An isoleucine on a loop of the target lay in the middle of this site, with a helical stretch rich in leucine and methionine on one side and more loop, carrying proline, methionine and leucine, on the other. The target was a HAD domain-containing protein from Cupriavidus, possibly a single domain of it, and its partner was an 88-residue helical minibinder. Every structure and every effect on binding described here was computed, and none was measured.

Target sequence: MKNCERIRIFLNIEGVLVPCGAGLPPIDAESDEGRRYWRWSPLLIDLVNRFDSAIVLRTSLLLMLPLDGFTSRMPIELARRVEGATEPIGKPRMSGLLRTATQYEVIARYVRAKRFKCWCVLDDREEGWSRDNAWRLIRTNPELGLSDDSPLSQLWKILEKLQSNVKS

Starting binder sequence: SEAEKEFERMYENLKELMELARKAYAKAEAAGEKELAKKLAKLMFKTYGAYEAGDAERFFRLYRKLKDIAERVLKAPPEELHKLTPEV

A model of the two together, with the target as the first chain:
Amino acid sequence: MKNCERIRIFLNIEGVLVPCGAGLPPIDAESDEGRRYWRWSPLLIDLVNRFDSAIVLRTSLLLMLPLDGFTSRMPIELARRVEGATEPIGKPRMSGLLRTATQYEVIARYVRAKRFKCWCVLDDREEGWSRDNAWRLIRTNPELGLSDDSPLSQLWKILEKLQSNVKS
Amino acid sequence: SEAEKEFERMYENLKELMELARKAYAKAEAAGEKELAKKLAKLMFKTYGAYEAGDAERFFRLYRKLKDIAERVLKAPPEELHKLTPEV
């Protein structure tokens, strides 16, 4: 039985669940084309179910589709876990001209606003990560995504760590 | 500062552009204009990439190009969309 906060996974799509350059998801995730598109998603589905995790989308694909349109194209086992999304267009840092917020900065603002304590990030990029929070990032090789054993094993370990903190 | 205000204005203008471009993309996709939709998506990602990199000259060039084609797509009837070819 859970005693406290649900774990949040900030989830990029390209390079994580699908190959880079795969484009927009097909309308029907359960078609042959949809299954080819989402082919690494079953690996994540098992983990989010085991740890009863929520998903916050962090993907540039939301430039092309609004959140409802995007989630309607996801496998249902992941779509039902999506509780929100970060802004796909990073707001600039106030201290710098023409410098946009890094993906970490966007996530950190979301975490601060929601007051999340139990969160991790699944992404193929690592720009701007602070030393204090670098352990929360599970970085994939964008050509392999979650089919690579290392990030999947790291995700498992981080979810266990976060789950232990939730129970304590 | 005036520079911070200008950059915030640019951010809001970019958000408006992407909403406009998204509608143009949806219209092209619904009309079965796969090449036009693909070119719109490519231009949207390039424009955002220039913004993210802080490449102001490339950003404004791409911004104007994207705005122009998006407005033309939205204005044209669906049967005329095949005539629209964004310059690559």
């Amino acid at each position: 039985m859970k005693n406290c906060e649900r774990i949040r996974i900030f989830l990029n799509i390209e390079g994580v669940l699908v190959p880079c350059g795969a484009g927009l998801p097909p309308i029907d995730a359960e078609s042959d084309e949809g299954r080819r598109y989402w082919r690494w998603s079953p690996l994540l589905i098992d983990l989010v179910n085991r740890f009863d995790s929520a998903i916050v989308l962090r993907t540039s694909l939301l430039l092309m589709l609004p959140l409802d349109g995007f989630t309607s194209r996801m496998p249902i086992e992941l779509a039902r876990r999506v509780e929100g999304a970060t802004e796909p267009i990073g707001k600039p840092r106030m201290s710098g001209l023409l410098r946009t917020a890094t993906q970490y900065e966007v996530i950190a603002r979301y975490v601060r606003a929601k007051r999340f304590k139990c969160w991790c990030v699944l992404d193929d990029r690592e720009e701007g990560w602070s030393r204090d929070n670098a352990w929360r990032l599970i970085r994939t090789n964008p050509e392999l995504g979650l089919s690579d054993d290392s990030p999947l094993s790291q995700l498992w370990k981080i979810l266990e760590k976060l789950q232990s903190n939730v129970k304590s | 500062s005036e520079a911070e205000k200008e950059f915030e204005r640019m951010y809001e203008n970019l958000k408006e552009l992407m909403e406009l471009a998204r509608k143009a993309y949806a219209k092209a996709e619904a009309a079965g204009e796969k090449e036009l939709a693909k070119k719109l998506a490519k231009l949207m990602f390039k424009t955002y990439g220039a913004y993210e990199a802080g490449d102001a000259e490339r950003f404004f060039r791409l911004y104007r190009k994207l705005k122009d084609i998006a407005e033309r797509v939205l204005k044209a009837p669906p049967e005329e969309l095949h005539k629209l070819t964004p310059e690559v």

The starting binder met the target with its first two helices. Its Tyr11, Leu14, Met18 and Tyr48 gathered around that isoleucine, the target's Ile89. To one side, the binder's Arg22, Tyr25, Ala41, Met44 and Phe45 surrounded the target's Met64, while on the other its Phe7 lay against the target's Pro92, Leu98 and Arg99.

The first variant had histidine in place of Tyr48 and glutamate in place of Arg58, and in the model it appeared far better at binding the target. Tyr48, on the binder's second helix, had touched the target's Leu63 and Ile89 and hydrogen-bonded to the backbone of Pro88. Histidine gave up Ile89 but kept the rest, so a smaller polar ring may have fitted this spot more comfortably. Position 58, on the third helix, had no lasting contact with the target either before or after. The contacts did not explain so large a gain, and neither mutation could be credited alone. Both were carried forward, and this design became the current lead.

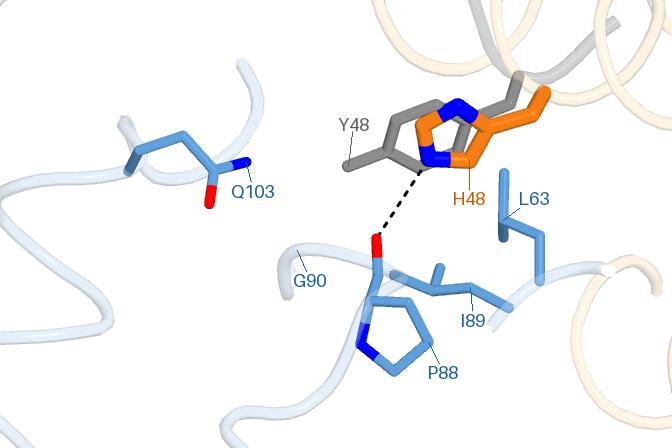
Histidine in place of Tyr48 near the target's Leu63, Pro88 and Ile89, with the old side chain gray, the new one orange and target residues blue. Only one of the repeated predictions is pictured each time, with dashes for its possible hydrogen bonds; the text follows the consensus of the predictions, so the two can differ.

For the binder carrying proline in place of Glu8, predicted association was disfavored relative to the current lead. Glu8, on the first helix, had rested against the target's Met94. Proline made no consistent contact, and the binder's Glu4, a turn away, lost Met94 as well. Proline lacks the amide hydrogen that a helix uses for its internal bonding, so it probably disturbed this end of the helix. The mutation was dropped.

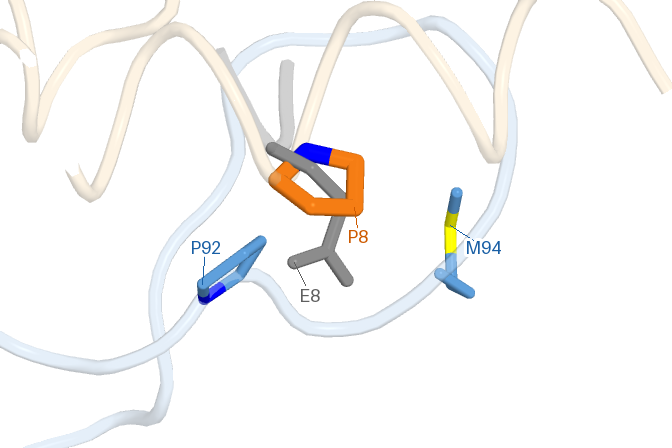
Proline in place of Glu8, with the target's Pro92 and Met94.

With lysine in place of Tyr25, the modelled complex seemed far more loosely bound. In the current lead, this first-helix tyrosine lay against the target's Leu24. The variant could not be placed reliably on the target, so there were no new contacts to read. A flexible, charged chain was plausibly a poor substitute for a broad ring on a hydrophobic patch, and tyrosine stayed.

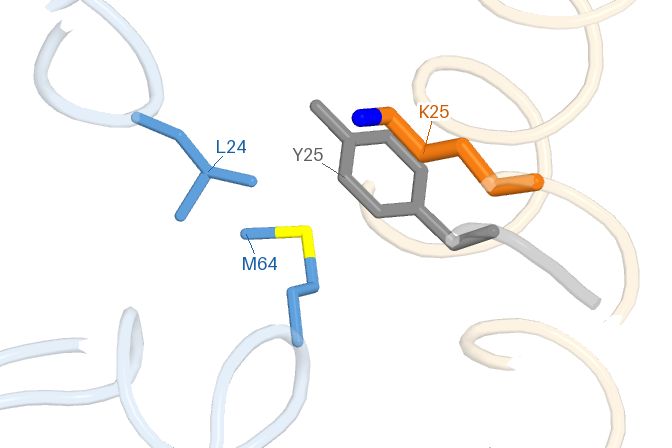
Lysine in place of Tyr25, with the target's Leu24 and Met64.

Checked in silico, methionine in place of His48 looked like a large downgrade. Methionine still touched the target's Leu63 and added Ser60, but it could not make the hydrogen bond to the Pro88 backbone. Elsewhere the binder's Arg22 gained Leu65 and its Phe45 gained Leu61, while its Tyr11 and Leu14 slipped off Ile89 and its Phe7 off Arg99. Tyrosine and histidine had both supplied the bond, which suggested that it helped hold the target's loop against the binder. Histidine was retained.

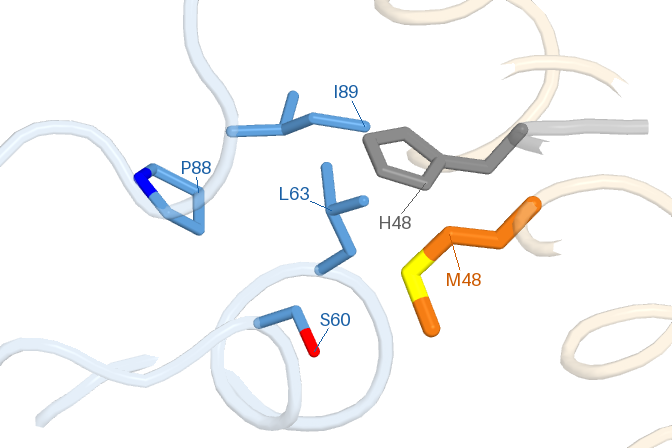
Methionine in place of His48, with the target's Ser60, Leu63, Pro88 and Ile89.

In the model, histidine in place of Tyr11 appeared to leave the binder worse at binding. From the first helix, tyrosine had stretched along the target's Ile89, Gly90, Lys91 and Pro92, whereas histidine reached only Lys91 and Pro92. The reduced cover may have mattered in this particular design, although one substitution could not establish that the position needed a large ring. The current lead stood.

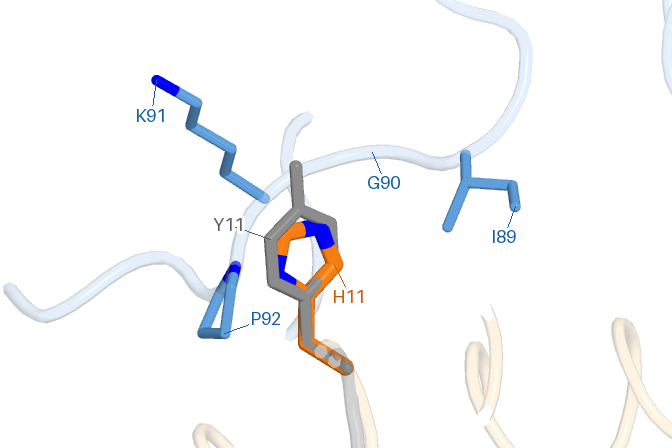
Histidine in place of Tyr11, beside the target's loop from Ile89 to Pro92.

With phenylalanine in place of Tyr51, predicted association was strongly disfavored. This mutation removed only a hydroxyl group from the second helix. Tyrosine had hydrogen-bonded to the backbone of the target's Gly90 and touched Ile89 and Thr100. Phenylalanine kept only Thr100, and a new contact between the binder's Arg22 and the target's Leu65 did not compensate. The hydroxyl probably fastened the ring to the loop, and the tyrosine was kept.

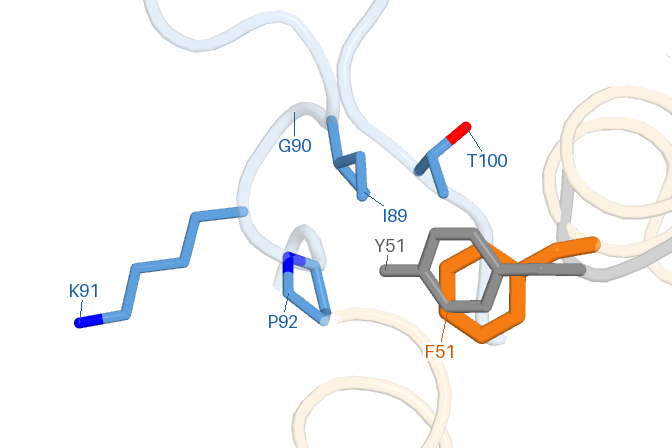
Phenylalanine in place of Tyr51, with the target's Ile89, Gly90 and Thr100.

With arginine in place of Ala3, the computed complex seemed just as tightly bound. Near the start of the first helix, alanine had only grazed the target's Leu98, and arginine did the same. At the rim of an interface a long charged side chain can often stay in solvent at little cost or benefit. The mutation was not adopted.

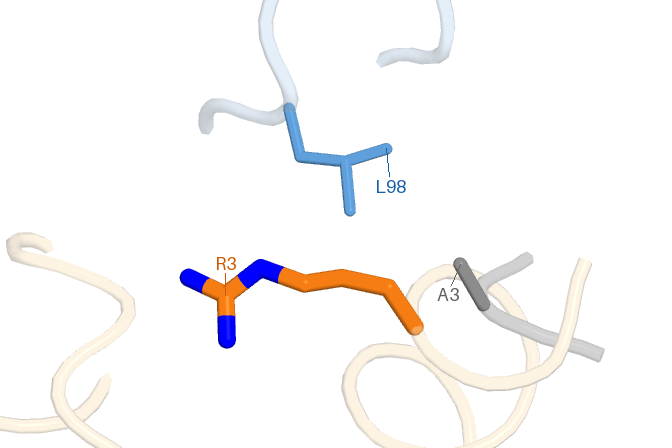
Arginine in place of Ala3, with the target's Leu98.

Leucine in place of Phe7, together with phenylalanine in place of Tyr11, looked like a downgrade in silico. Leucine still met the target's Pro92, Leu98 and Arg99, and phenylalanine still ran from Ile89 to Pro92, so the contacts did not account for the result. Leucine may have filled its space less fully than a ring, but the two mutations could not be separated, and both were dropped.

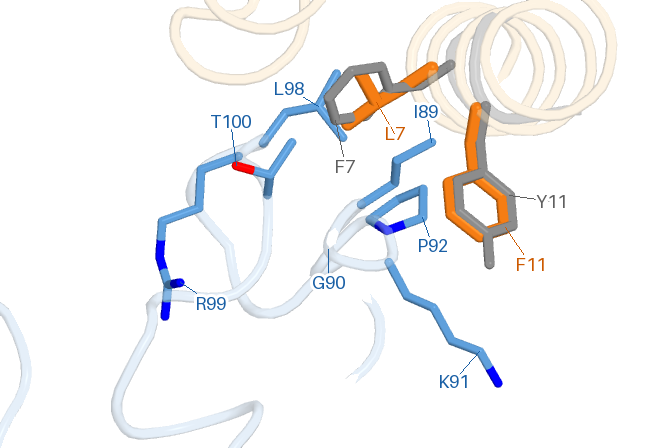
Leucine in place of Phe7 and phenylalanine in place of Tyr11, with the target's Ile89, Pro92, Leu98 and Arg99.

Valine in place of Gly54 appeared, in the model, to make the binder far better at binding. Glycine, in the loop after the second helix, had no side chain to offer and no persistent contact. Valine reached the target's Leu98, and the binder's Phe7 gained Met94. The likely explanation was that a small branched side chain covered exposed hydrophobic surface and extended the cluster around Phe7. This variant became the current lead.

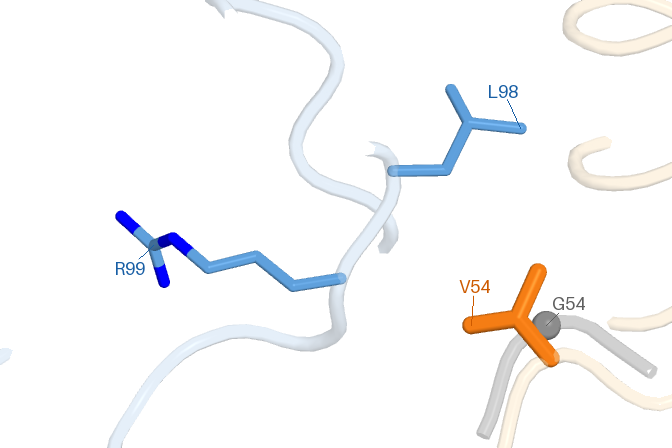
Valine in place of Gly54, with the target's Leu98 and Arg99.

For the binder carrying methionine in place of Tyr25 and aspartate in place of Tyr51, predicted association fell far below that of the current lead. Tyr25 had covered the target's Leu24 and Met64, while Tyr51 had touched Ile89 and Thr100 and bonded to the Gly90 backbone. With both rings gone, no trustworthy binding arrangement emerged. This variant alone could not apportion the blame, and neither mutation was kept.

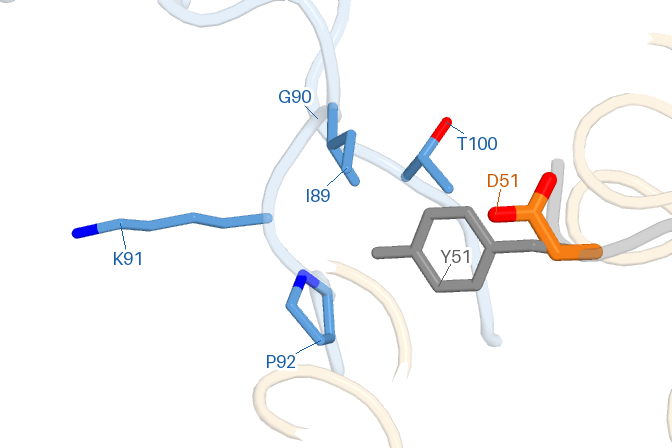
Aspartate in place of Tyr51, laid onto the earlier design's pose, with the target's Ile89, Gly90 and Thr100.

With glutamate in place of Tyr25, the modelled complex seemed much more loosely bound. Again the binder had no dependable position on the target. Both a positive and a negative residue had now fared badly here, so the sign of the charge was unlikely to be the issue. More probably, the target's Leu24 and Met64 called for the broad, largely nonpolar face of the tyrosine, which remained.

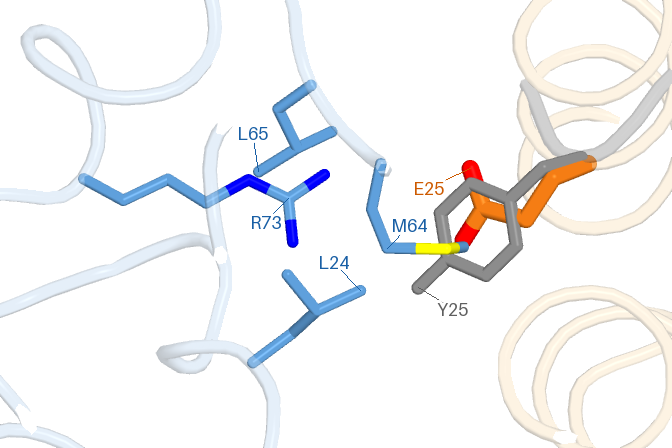
Glutamate in place of Tyr25, laid onto the earlier design's pose, with the target's Leu24, Met64, Leu65 and Arg73.

Checked by itself in silico, aspartate in place of Tyr51 looked like a severe downgrade. It too left the binder's placement uncertain. Aspartate is short and charged, and could presumably reproduce neither the ring's contact with the target's Ile89 and Thr100 nor the hydroxyl's reach to Gly90. It was rejected. Since it was enough on its own to explain the earlier paired result, the effect of methionine at binder position 25 remained unknown.

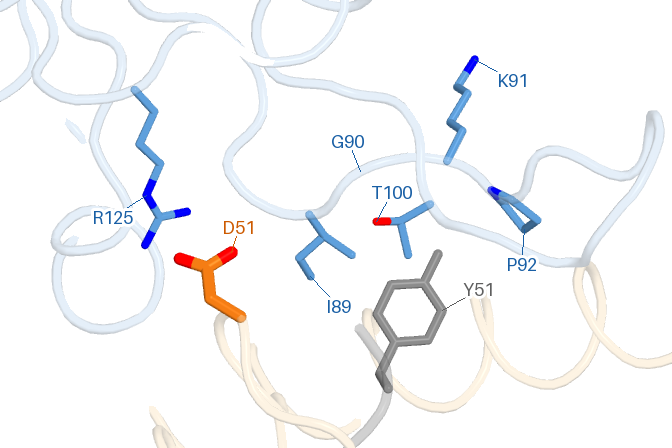
Aspartate in place of Tyr51, laid onto the earlier design's pose, with the target's Ile89, Gly90, Thr100 and Arg125.

In the model, leucine in place of Ala3 appeared to leave the binder no better or worse. Like alanine and arginine, it merely brushed the target's Leu98. Farther along the helix, the binder's Glu29 lost contact with the target's Ile27 at no evident cost. Position 3 seemed too peripheral to profit from a hydrophobic side chain, and alanine stayed.

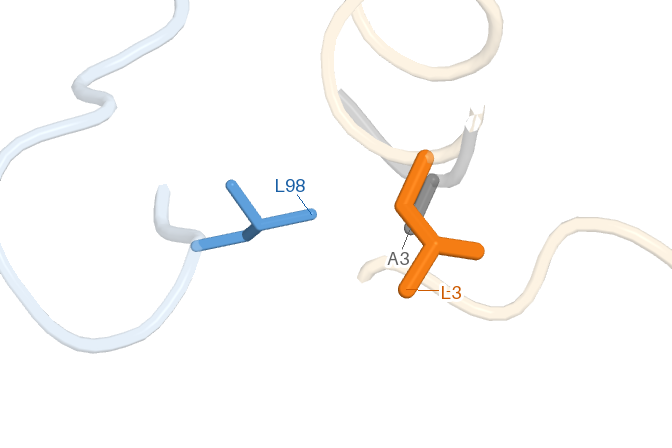
Leucine in place of Ala3, with the target's Leu98.

For the binder carrying lysine in place of Met18, predicted association was favored over the current lead. Methionine, on the first helix, had touched the target's Ile89, and lysine touched both Ile89 and Leu63. Nearby, the binder's Ala21 gained Met64 and its Met44 gained Leu63. Its Arg22 picked up Pro66 but left Leu63, losing a hydrogen bond to that residue's backbone. Lysine's long hydrocarbon stem can lie on nonpolar residues while its charged tip stays solvated, which may have suited this spot, though the neighbors' shifts could also have contributed. The variant became the current lead.

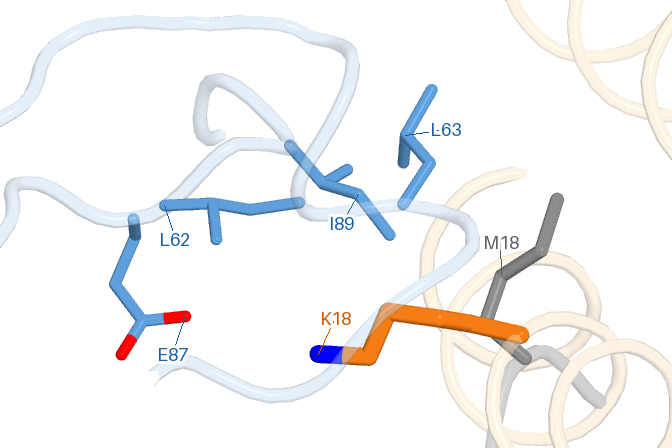
Lysine in place of Met18, with the target's Leu62, Leu63, Glu87 and Ile89.

With methionine in place of Tyr11, the computed complex seemed about as tightly bound as before. Tyrosine had touched the target's Ile89, Lys91 and Pro92, and methionine kept only Pro92. Meanwhile the binder's Lys18 formed a salt bridge with the target's Glu87, and its Val54 reached Arg99. These gains may have offset the loss, but the mutation was not carried forward.

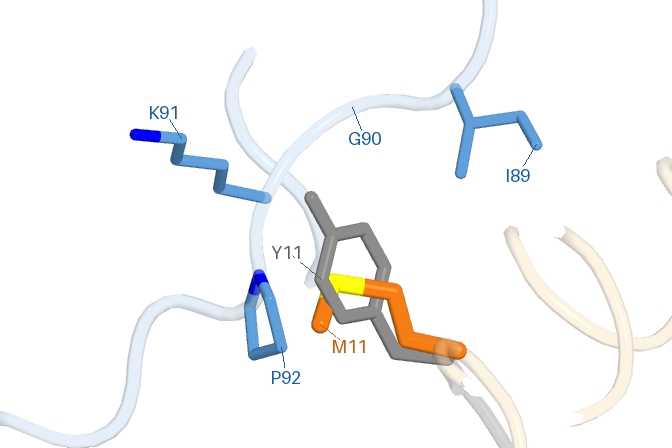
Methionine in place of Tyr11, beside the target's loop from Ile89 to Pro92.

Serine in place of Tyr11 looked like a wash in silico. It also kept only the target's Pro92, and the salt bridge from the binder's Lys18 to the target's Glu87 appeared again. A large side chain was therefore apparently dispensable at position 11 in this design. Histidine had been tested before Val54 and Lys18 arrived, so its poorer showing may have reflected that earlier background. The current lead was unchanged.

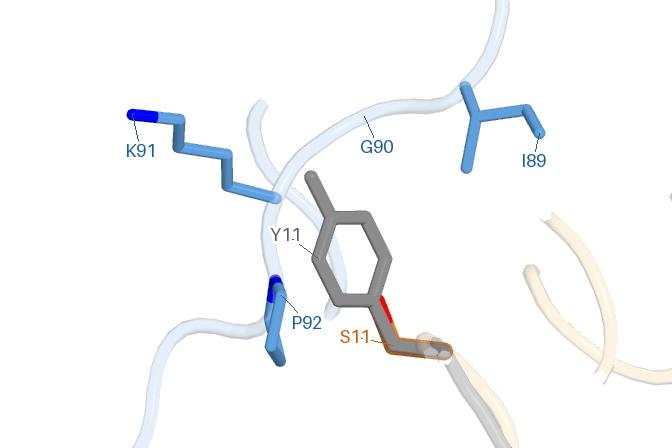
Serine in place of Tyr11, beside the target's loop from Ile89 to Pro92.

The best design overall carried Lys18, His48, Val54 and Glu58. It was predicted to bind far better than the starting binder, and its interface was modelled with confidence.

Final binder sequence: SEAEKEFERMYENLKELKELARKAYAKAEAAGEKELAKKLAKLMFKTHGAYEAVDAEEFFRLYRKLKDIAERVLKAPPEELHKLTPEV

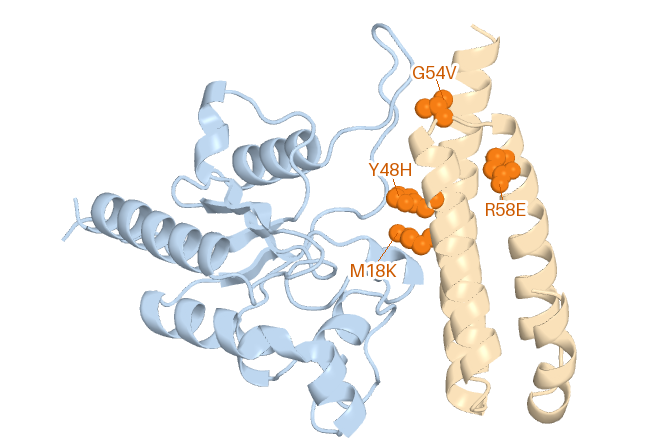
The whole final complex, with the target pale blue, the binder pale orange and the side chains that differ from the start as orange spheres.

For this target, the predictions favored a binder that hydrogen-bonded to the backbone of the central loop and covered the hydrophobic surface on either side. That meant a polar ring at binder position 48, histidine in the best design, directed at the target's Pro88, and a tyrosine at position 51 with its hydroxyl on Gly90. On one flank they favored tyrosine at position 25 over the target's Leu24 and Met64, and lysine at position 18 across Leu63 and Ile89. On the other they favored valine at position 54 against Leu98, beside the binder's Phe7. The binder's Arg22, Met44 and Phe45 also lined the interface but were never varied. Position 3 was tolerant, as was position 11 once Val54 and Lys18 were present. The changes to avoid, by these predictions, were a charged residue at position 25, loss of the hydrogen-bonding ring at position 48 or 51, and proline at position 8 in the first helix.